An arginine lying on a strand, close to a glutamate and several threonines, was the most distinctive residue of the site examined on the opioid-binding protein/cell adhesion molecule-like protein of Orbicella faveolata.

Target sequence: MLLCKLWWFLAVSGVSVRALKLTAAEDKVSVNVRQNASLHWTFHINKGETYRILWATSTVDASGTPRMKDVLFSKTEKQATATPSSKMPPRYARRVKILPPATLFIQRVDLSDEGFYICEITTAFRAIRKAINLTVIDPPRIITQLPIELTWNEGDSKELTCSTDG

The starting design was a helical minibinder of 72 residues: SLAEMRFQAFLQEITASIIRAGENGESLEAVARKYRNRAERKFKKGEITDTQAFEAKALIKYVVKEVEKALQ

Predicted complex (target, then binder):
């Protein structure tokens, strides 16, 4: 009896693995400093499975593979919403949230926010992980701003002068 | 890798031990608790990752459920 169930259990394991999906909407996202960033994932998990979803910062090892660094949020099948990690770095604490279904929203992005972010789903049979690379742009500041075009009598234009620092 | 082979062997041990406990009429909860605690110790020693520890605990729960169904 139990041996027949074991063989069935092994066969069912293969089906469960194929049903788990995790997709990043884009593999790269660029935002200007002080803007908000939205890092979008979508997923499918079979109803009734035990699971955990993590959202984290990541490093990149020597082979170019993302490695989880600081967990920001977690969610299990028993929770309606994601829960902030007790080990979340303080610099994120008031600036990040999870928006349904699986969007990591980062407010007022700083240069130090640049890098890889991962979403990871773990079940009884596997873990799947997808990364998004956040690039933060700090454009040169315009020290002097003049109108691009001023015309009086249609023919005269002022020369525009822009200065940058940084 | 050797670490991945050891982790897969650990998952197989969990599965086999829970099934054997069901066959022998032993407490499934006692065996499940034993392996949950072992997964936690492996994590604290750095032998497995936090992700792997969660995977093992989810597997324990799944196999216990399947063995309970089989005994009904």
């Amino acid at each position: 009896m139990l041996l027949c169930k074991l063989w069935w259990f092994l066969a069912v394991s293969g089906v469960s693995v194929r049903a788990l999906k995790l997709t990043a909407a884009e593999d790269k996202v660029s935002v200007n400093v002080r803007q908000n960033a939205s890092l979008h994932w979508t997923f499918h998990i079979n109803k009734g499975e035990t699971y955990r979803i993590l959202w984290a910062t990541s490093t990149v090892d020597a082979s170019g593979t993302p490695r989880m660094k600081d967990v920001l949020f977690s969610k299990t099948e028993k929770q309606a919403t994601a829960t902030p990690s007790s080990k979340m770095p303080p610099r994120y604490a008031r600036r990040v949230k999870i928006l349904p279904p699986a969007t990591l929203f980062i407010q007022r992005v700083d240069l130090s926010d640049e890098g890889f972010y991962i979403c990871e789903i773990t079940t009884a049979f596997r873990a799947i992980r997808k990364a998004i690379n956040l690039t933060v742009i700090d454009p040169p500041r315009i020290i002097t701003q003049l109108p691009i075009e001023l015309t009086w009598n249609e023919g005269d234009s002022k020369e525009l002068t822009c200065s940058t620092d940084g | 890798s050797l670490a991945e082979m050891r982790f897969q062997a650990f998952l197989q041990e969990i599965t086999a031990s829970i099934i054997r406990a069901g066959e022998n009429g032993e407490s499934l909860e006692a065996v499940a608790r034993k392996y949950r605690n072992r997964a936690e110790r492996k994590f604290k020693k750095g032998e497995i990752t936090d992700t792997q520890a969660f995977e093992a605990k989810a597997l324990i729960k799944y196999v216990v459920k399947e063995v309970e169904k089989a005994l009904q």

All structures and binding outcomes were computed, and none was checked by experiment. At each step, a script chose one or more edits and applied them to the best binder so far, termed the running best.

In the starting model, most contacts came from the binder's third helix. Its D50 formed a salt bridge with target R52, and its T51 hydrogen-bonded to target E120 while resting against E120 and T122. Binder F54 lay against target Y51, R52 and T122, and binder A58 against target T50 and A124. Binder K61 paired with target E77 but also sat near the like charge of target K78. Binder Y62 met target F9 and F125, and binder E66 also touched F9. From the first helix, binder I19 and E23 reached target L6 and L2, respectively.

Step 1 introduced D50N, and predicted affinity fell far below that of the running best, then the starting design. Asparagine is close to aspartate in size but lacks the negative charge that paired with target R52. The variant could not be placed reliably on the target, so loss of the salt bridge was an inferred cause.

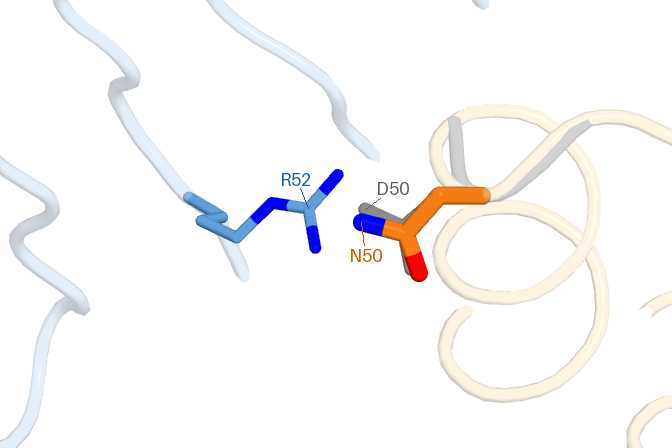
D50N is shown near target R52, with the variant laid onto the earlier pose, the old side chain in gray, the new in orange and target residues in blue. These views use one predicted model apiece and draw its polar contacts as dashes; a bond that most other predictions lack is treated as absent in the text.

For step 2, which combined T51D, E55Y and A58F, the computed verdict was much worse binding. No dependable complex emerged. Aspartate would have put a negative charge beside target E120, the threonine's hydrogen-bond partner, and phenylalanine might have crowded target T50 and A124. Binder E55 had only grazed the target stretch from T122 to R126. The effects of the edits could not be separated.

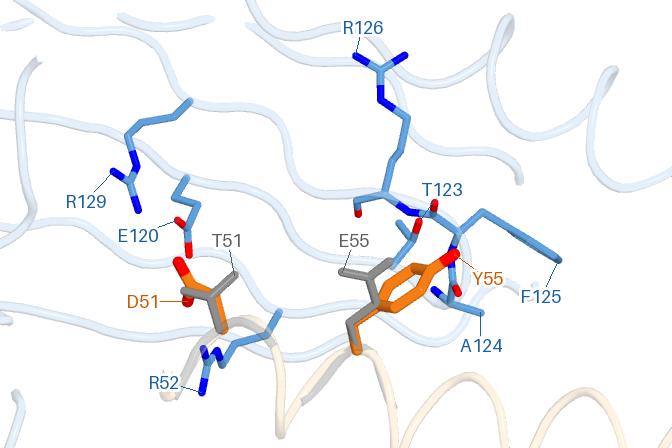
T51D and E55Y are overlaid on the earlier pose, among target residues including R52, E120, F125 and R126.

In step 3, Y62V was predicted to be unfavorable for binding. The tyrosine ring had rested against target F9 and F125, and a short, branched valine probably could not reach as much of that aromatic surface. The variant's own contacts remained uncertain.

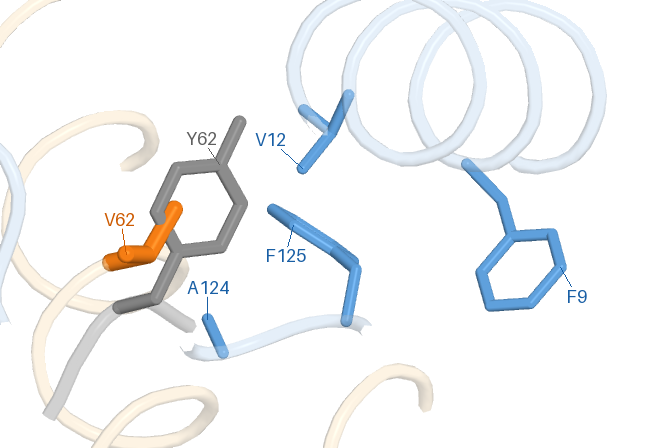
Y62V is shown with target F9, V12, A124 and F125.

According to the prediction, the step 4 variant, carrying D50E, Y62L and V67A, bound far worse than the running best. Its position on the target was unresolved. Glutamate kept the charge that had paired with target R52 but added a methylene group, possibly spoiling the geometry, while leucine removed the ring beside target F9 and F125. Binder V67 had made no consistent target contact. No single edit could be blamed.

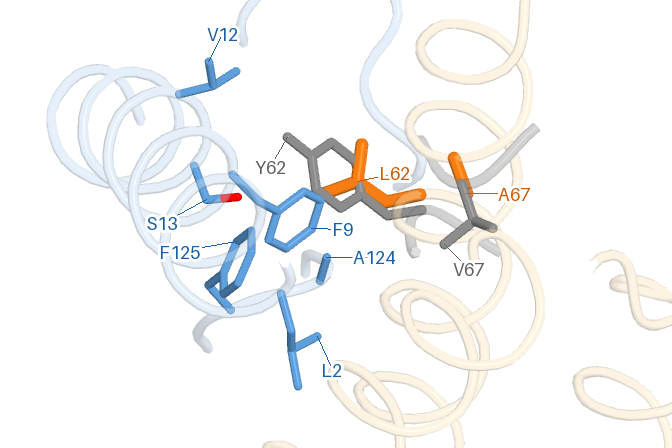
Y62L and V67A appear with target residues including L2, F9 and F125.

Swapping in E55D at step 5 was expected to leave a much weaker binder. The glutamate had only brushed target T122 through R126, and the variant gave no trustworthy arrangement, so the contacts did not explain the size of the loss. Aspartate suits helices less well and holds its charge nearer the backbone, either of which might have mattered.

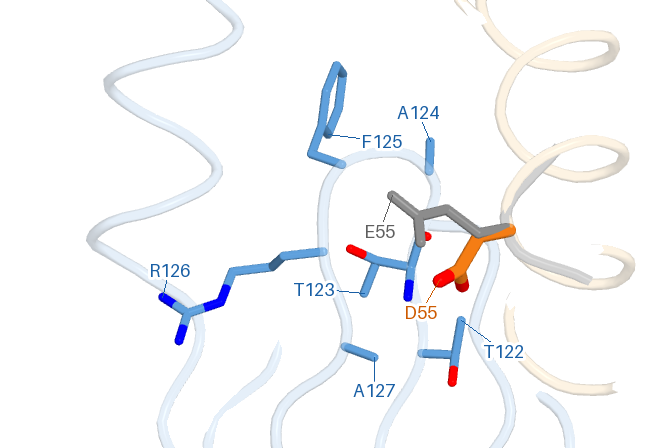
E55D is superposed on the earlier pose beside target T122 through A127.

With D50E, L59E and Y62K, the step 6 design was predicted to be a far poorer binder than the running best. The edits lengthened the partner of target R52, placed an acid where leucine had skimmed target A124, and replaced the ring against target F9 and F125 with a flexible cation. Charges beside these nonpolar groups were plausibly costly, although no reliable model was available to distinguish the causes.

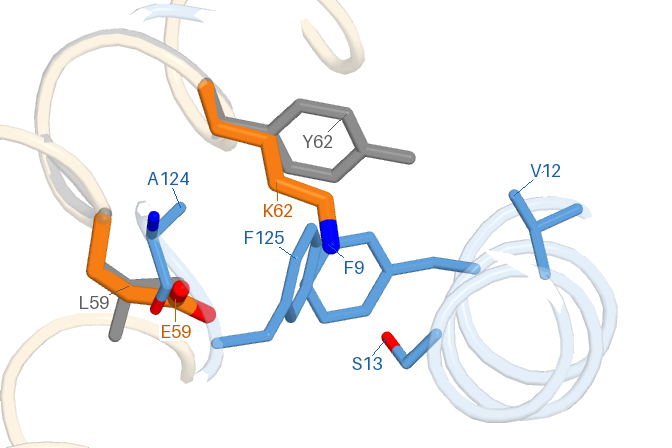
Y62K and L59E are laid onto the earlier pose, with target residues including F9, A124 and F125.

Step 7 brought in A58L, Y62V and E66K, and modelled affinity was greatly diminished. The binding mode was uncertain. Y62V alone had produced a smaller loss, suggesting a further cost from the other edits. Leucine might have been too bulky beside target T50 and A124, or lysine might have disturbed the contact that binder E66 made with target F9.

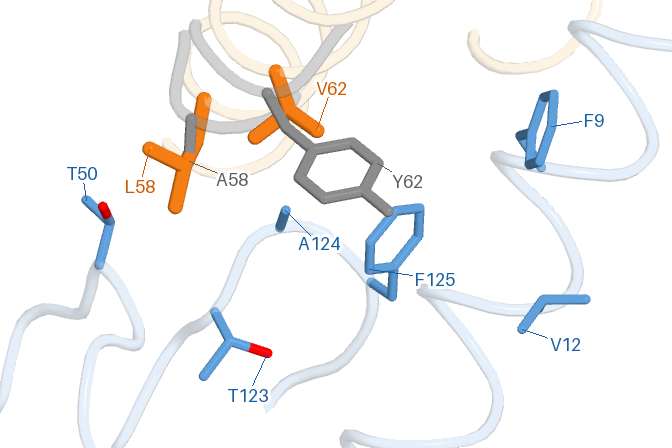
A58L and Y62V are drawn with target residues including F9, T50, A124 and F125.

The computed verdict on T51R, in step 8, was sharply worsened binding. Arginine could in principle pair with target E120, but no well-defined complex supported such a pairing. The compact threonine had both hydrogen-bonded to that glutamate and fitted against target T122, an arrangement that a long side chain probably could not reproduce.

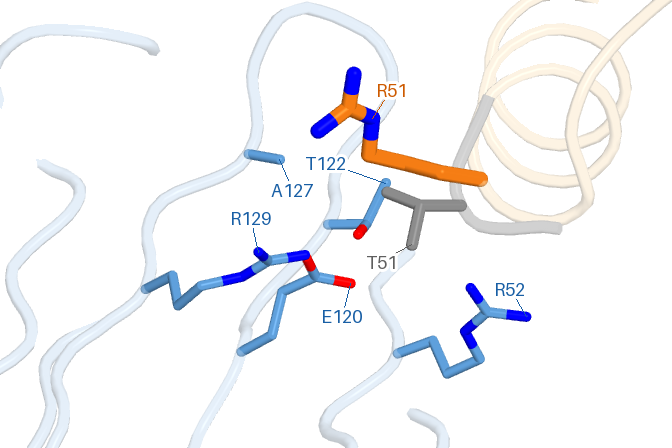
T51R is shown with target R52, E120, T122, A127 and R129.

At step 9, F54V was strongly unfavorable in the prediction. The phenylalanine had spanned target Y51, R52 and T122, and its flat ring suited both aromatic and arginine neighbors. The valine variant could not be positioned with certainty, but the result suggested that a small hydrophobic group was insufficient here.

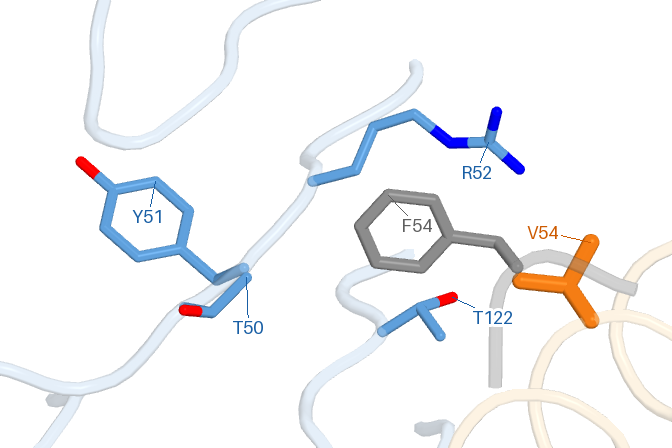
F54V appears beside target T50, Y51, R52 and T122.

According to the calculation, the Y62E variant of step 10 bound worse than the running best. Its contacts were undetermined. As with valine, removal of the ring from target F9 and F125 was a likely cause, and a carboxylate offered little to those nonpolar side chains.

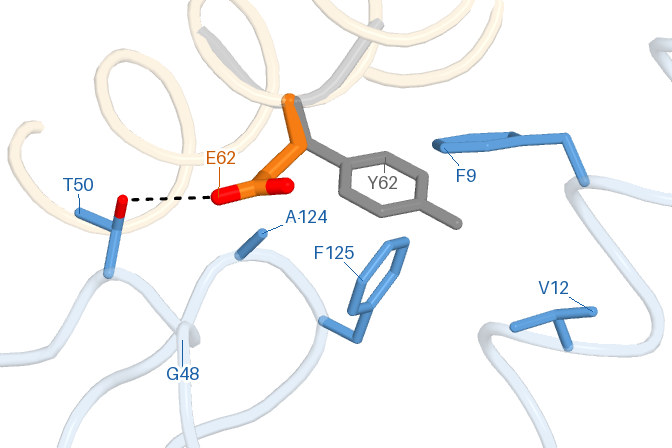
Y62E is shown among target residues including F9, T50 and F125.

Substituting T51Q in step 11 was predicted to weaken binding greatly. Glutamine can donate a hydrogen bond, as threonine had to target E120, yet the variant had no clear placement. Taken with T51R, this suggested that the spot beside target E120 and T122 required a short side chain as well as a polar one.

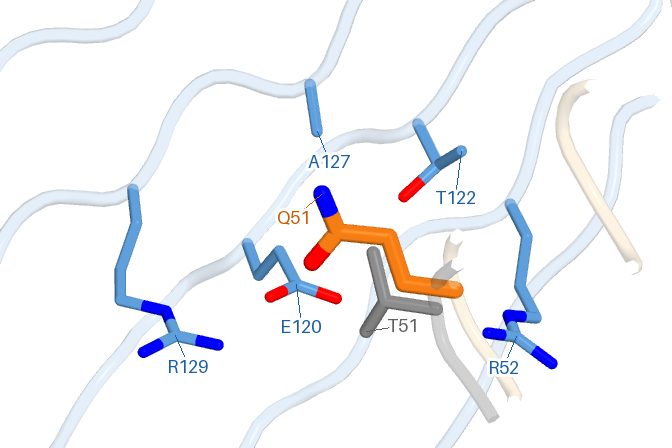
T51Q is drawn with target R52, E120, T122, A127 and R129.

G22S, in step 12, gave what was likely a poorer binder than the running best, as modelled. This glycine in the binder's first helix had made only glancing contact with target L2. Even serine might have crowded that approach, but the variant's orientation was unsettled and the contacts offered no firm explanation.

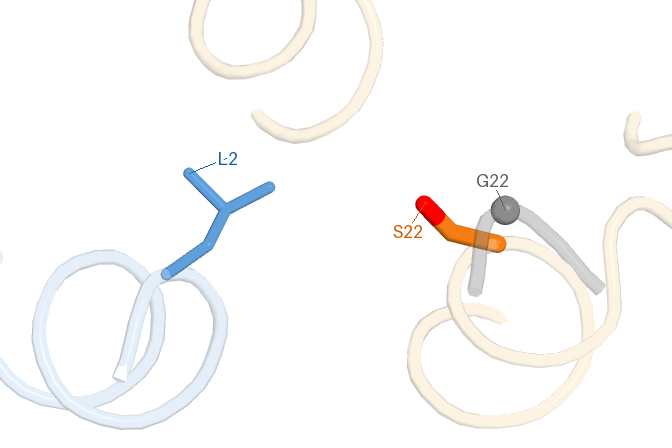
G22S is shown next to target L2.

Step 13 introduced D50G, and predicted affinity dropped steeply. Glycine removed the side chain that paired with target R52 and may also have loosened the helix. No credible complex was obtained, but the result agreed with D50N in pointing to the salt bridge. The starting design remained the running best.

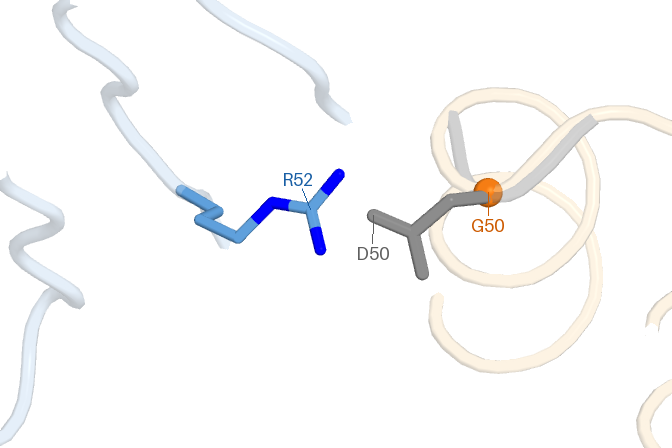
D50G is overlaid on the earlier pose near target R52.

For K34D, in step 14, the computed verdict was improved binding. The position lay in the binder's second helix, where neither lysine nor aspartate kept contact with the target. Elsewhere, binder E23 ceased to rest on target L2. The contacts did not account for the gain, which might have reflected an indirect effect on charge distribution or helix packing. K34D was carried forward.

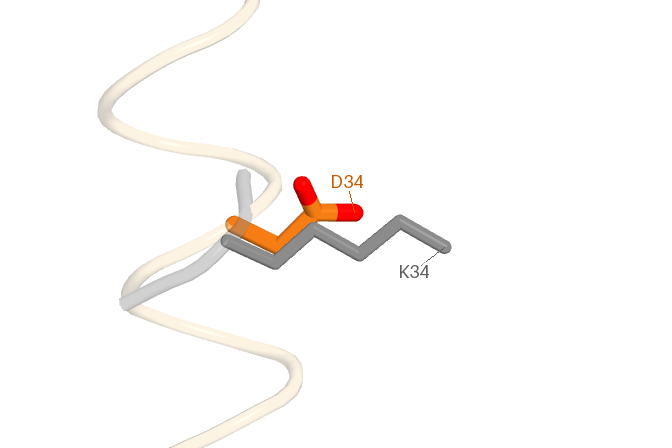
K34D is shown with no target residue near enough to be drawn.

In step 15, the combination of E40K, E55R and K61E was predicted to be highly favorable. Where binder E55 had scarcely met the target, R55 hydrogen-bonded to the backbone of target A124 and F125 and lay against both residues and R126. Binder L59 also settled onto target A124. Binder E61 stayed against target T50 and gained a hydrogen bond to it. That charge reversal removed the like-charge pairing with target K78, but turned the salt bridge with target E77 into a meeting of two acids. Binder position 40 had no lasting target contact in either form.

Closer engagement of the target's A124 to R126 loop was a plausible source of the gain, although no edit was tested alone. All three entered the running best.

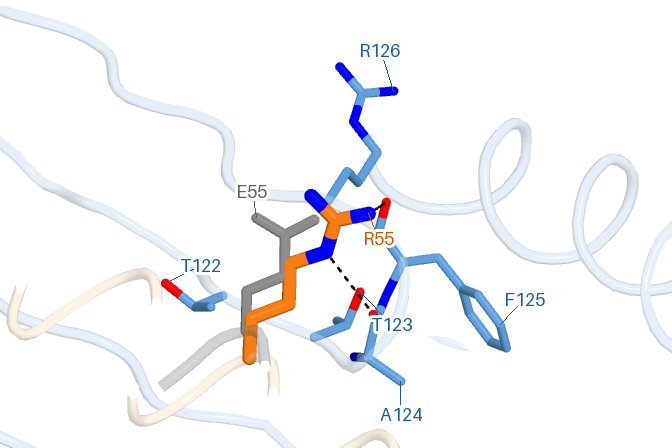
E55R is shown alongside target T122 through R126.

According to the prediction, the step 16 variant, with I19M, R55M and K65A, bound about as well as the running best. Binder M55 lost the backbone hydrogen bonds but lay against target T122, A124, F125 and R126. Binder residue 19 exchanged target L2 and L6 for K5, and binder residue 65 lost a faint contact with target G48. Packing along the loop may have substituted for hydrogen bonding, unless the other edits compensated. None was retained.

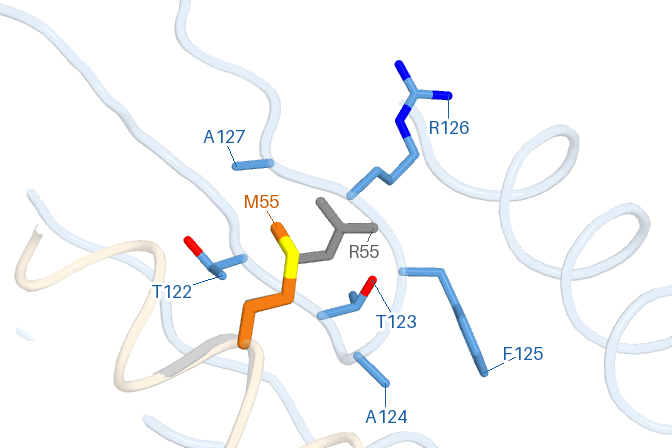
R55M appears with target T122 through A127.

Swapping in I19W, D50I and A58L at step 17 was expected to leave a far weaker binder. Isoleucine gave up the salt bridge with target R52, and tryptophan met target K5 in place of L2 and L6. Leucine touched target T122, T123 and A124 but no longer T50. Binder T51 also lost its packing against target T122, binder F54 its contact with target Y51, and binder E61 its hydrogen bond to target T50. The missing charge and added bulk may together have unseated the third helix. The edits were discarded.

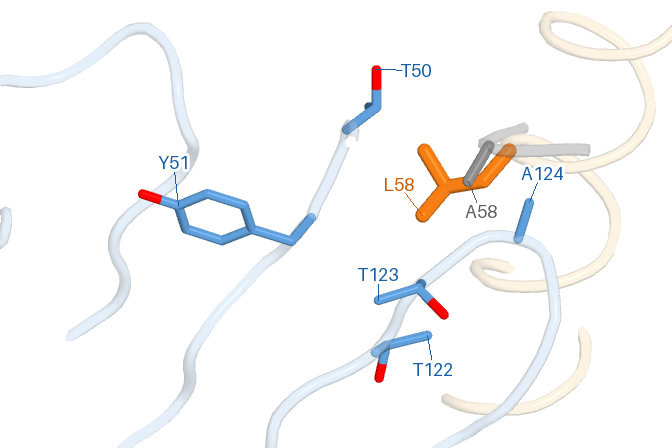
A58L is drawn with target T50, Y51, T122, T123 and A124.

R55Q, in step 18, gave a design predicted to be a better binder than the running best. Glutamine preserved the hydrogen bonds to the backbone of target A124 and F125 and still lay against target A124 and R126, although packing against F125 was lost. A neutral amide plausibly satisfied the loop backbone without bringing a positive charge next to target R126. The edit was carried forward.

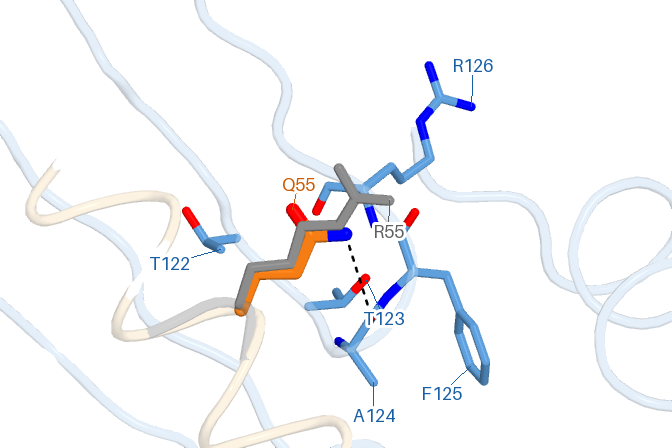
R55Q is shown beside target T122 through R126.

Step 19 combined T15W, F54S and A58Y, and computed affinity fell far below that of the running best. The binder shifted on the target. Its W15, replacing a threonine with no stable contact, hydrogen-bonded to the backbone of target L6 and met target F9, L10 and F125. Binder Q12 gained contact with target L10, and binder A16 and E23 with target W7. Binder Y58 hydrogen-bonded to the backbone of target T50 and Y51 and took over the target Y51, R52 and T122 surface vacated by the phenylalanine, while binder S54 hydrogen-bonded to target E120.

Meanwhile, binder D50 lost its salt bridge with target R52, and binder T51 its hold on target E120. The new contacts apparently did not make up for the original arrangement, and the edits were not kept.

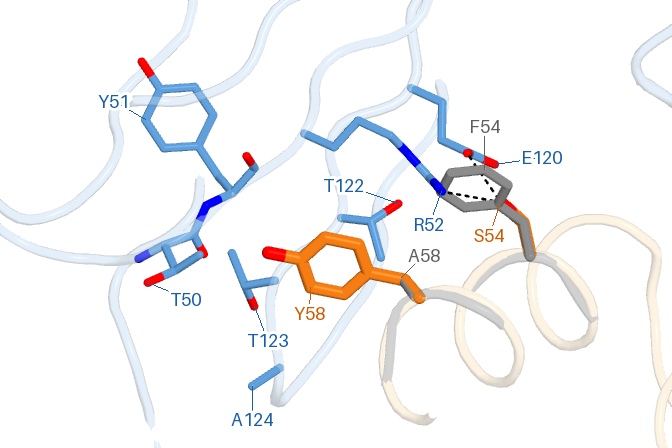
A58Y and F54S are shown with the old binder laid onto the new pose, near target residues including Y51, R52, E120 and T122.

The best design overall was that of step 18. It differed from the start by K34D, E40K, E55Q and K61E, had a confidently modelled interface, and was predicted to bind far better than the starting design.

Final sequence: SLAEMRFQAFLQEITASIIRAGENGESLEAVARDYRNRAKRKFKKGEITDTQAFQAKALIEYVVKEVEKALQ

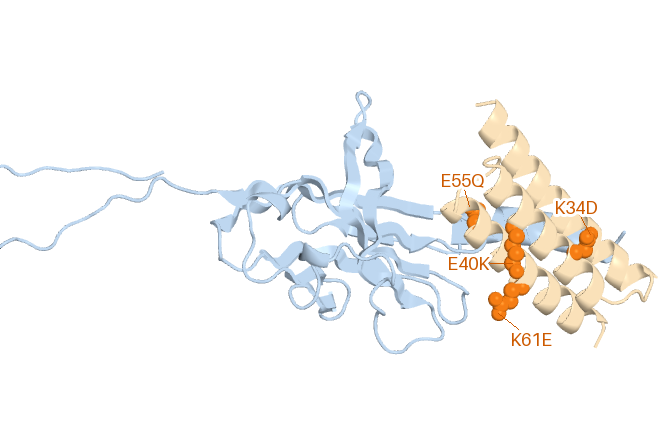
The whole final complex is shown with the target in pale blue, the binder in pale orange and the side chains that differ from the start as orange spheres.

Overall, the predictions favored a binder that laid one helix across the target's R52, E120 and T122 strand surface and the adjoining loops. They favored aspartate at binder position 50 to pair with target R52, a compact threonine at 51 to hydrogen-bond to target E120, and an aromatic ring at 54 against target Y51, R52 and T122. At binder position 55, glutamine did best, offering a neutral side chain that reached the backbone of target A124 and F125. Tyrosine at binder position 62, beside target F125, was preferred to valine or glutamate. A small alanine at 58 and leucine at 59 against target A124, with glutamate at 61 hydrogen-bonded to target T50, completed the binder's interface, although these positions were varied only alongside other edits.

The predictions disfavored removing the binder's charge at position 50, lengthening the side chain at 51, losing the rings at 54 or 62, and placing aspartate at 55. Every combination that enlarged position 58 also fared poorly, including one that gained contacts elsewhere while giving up the original pairings with target R52 and E120.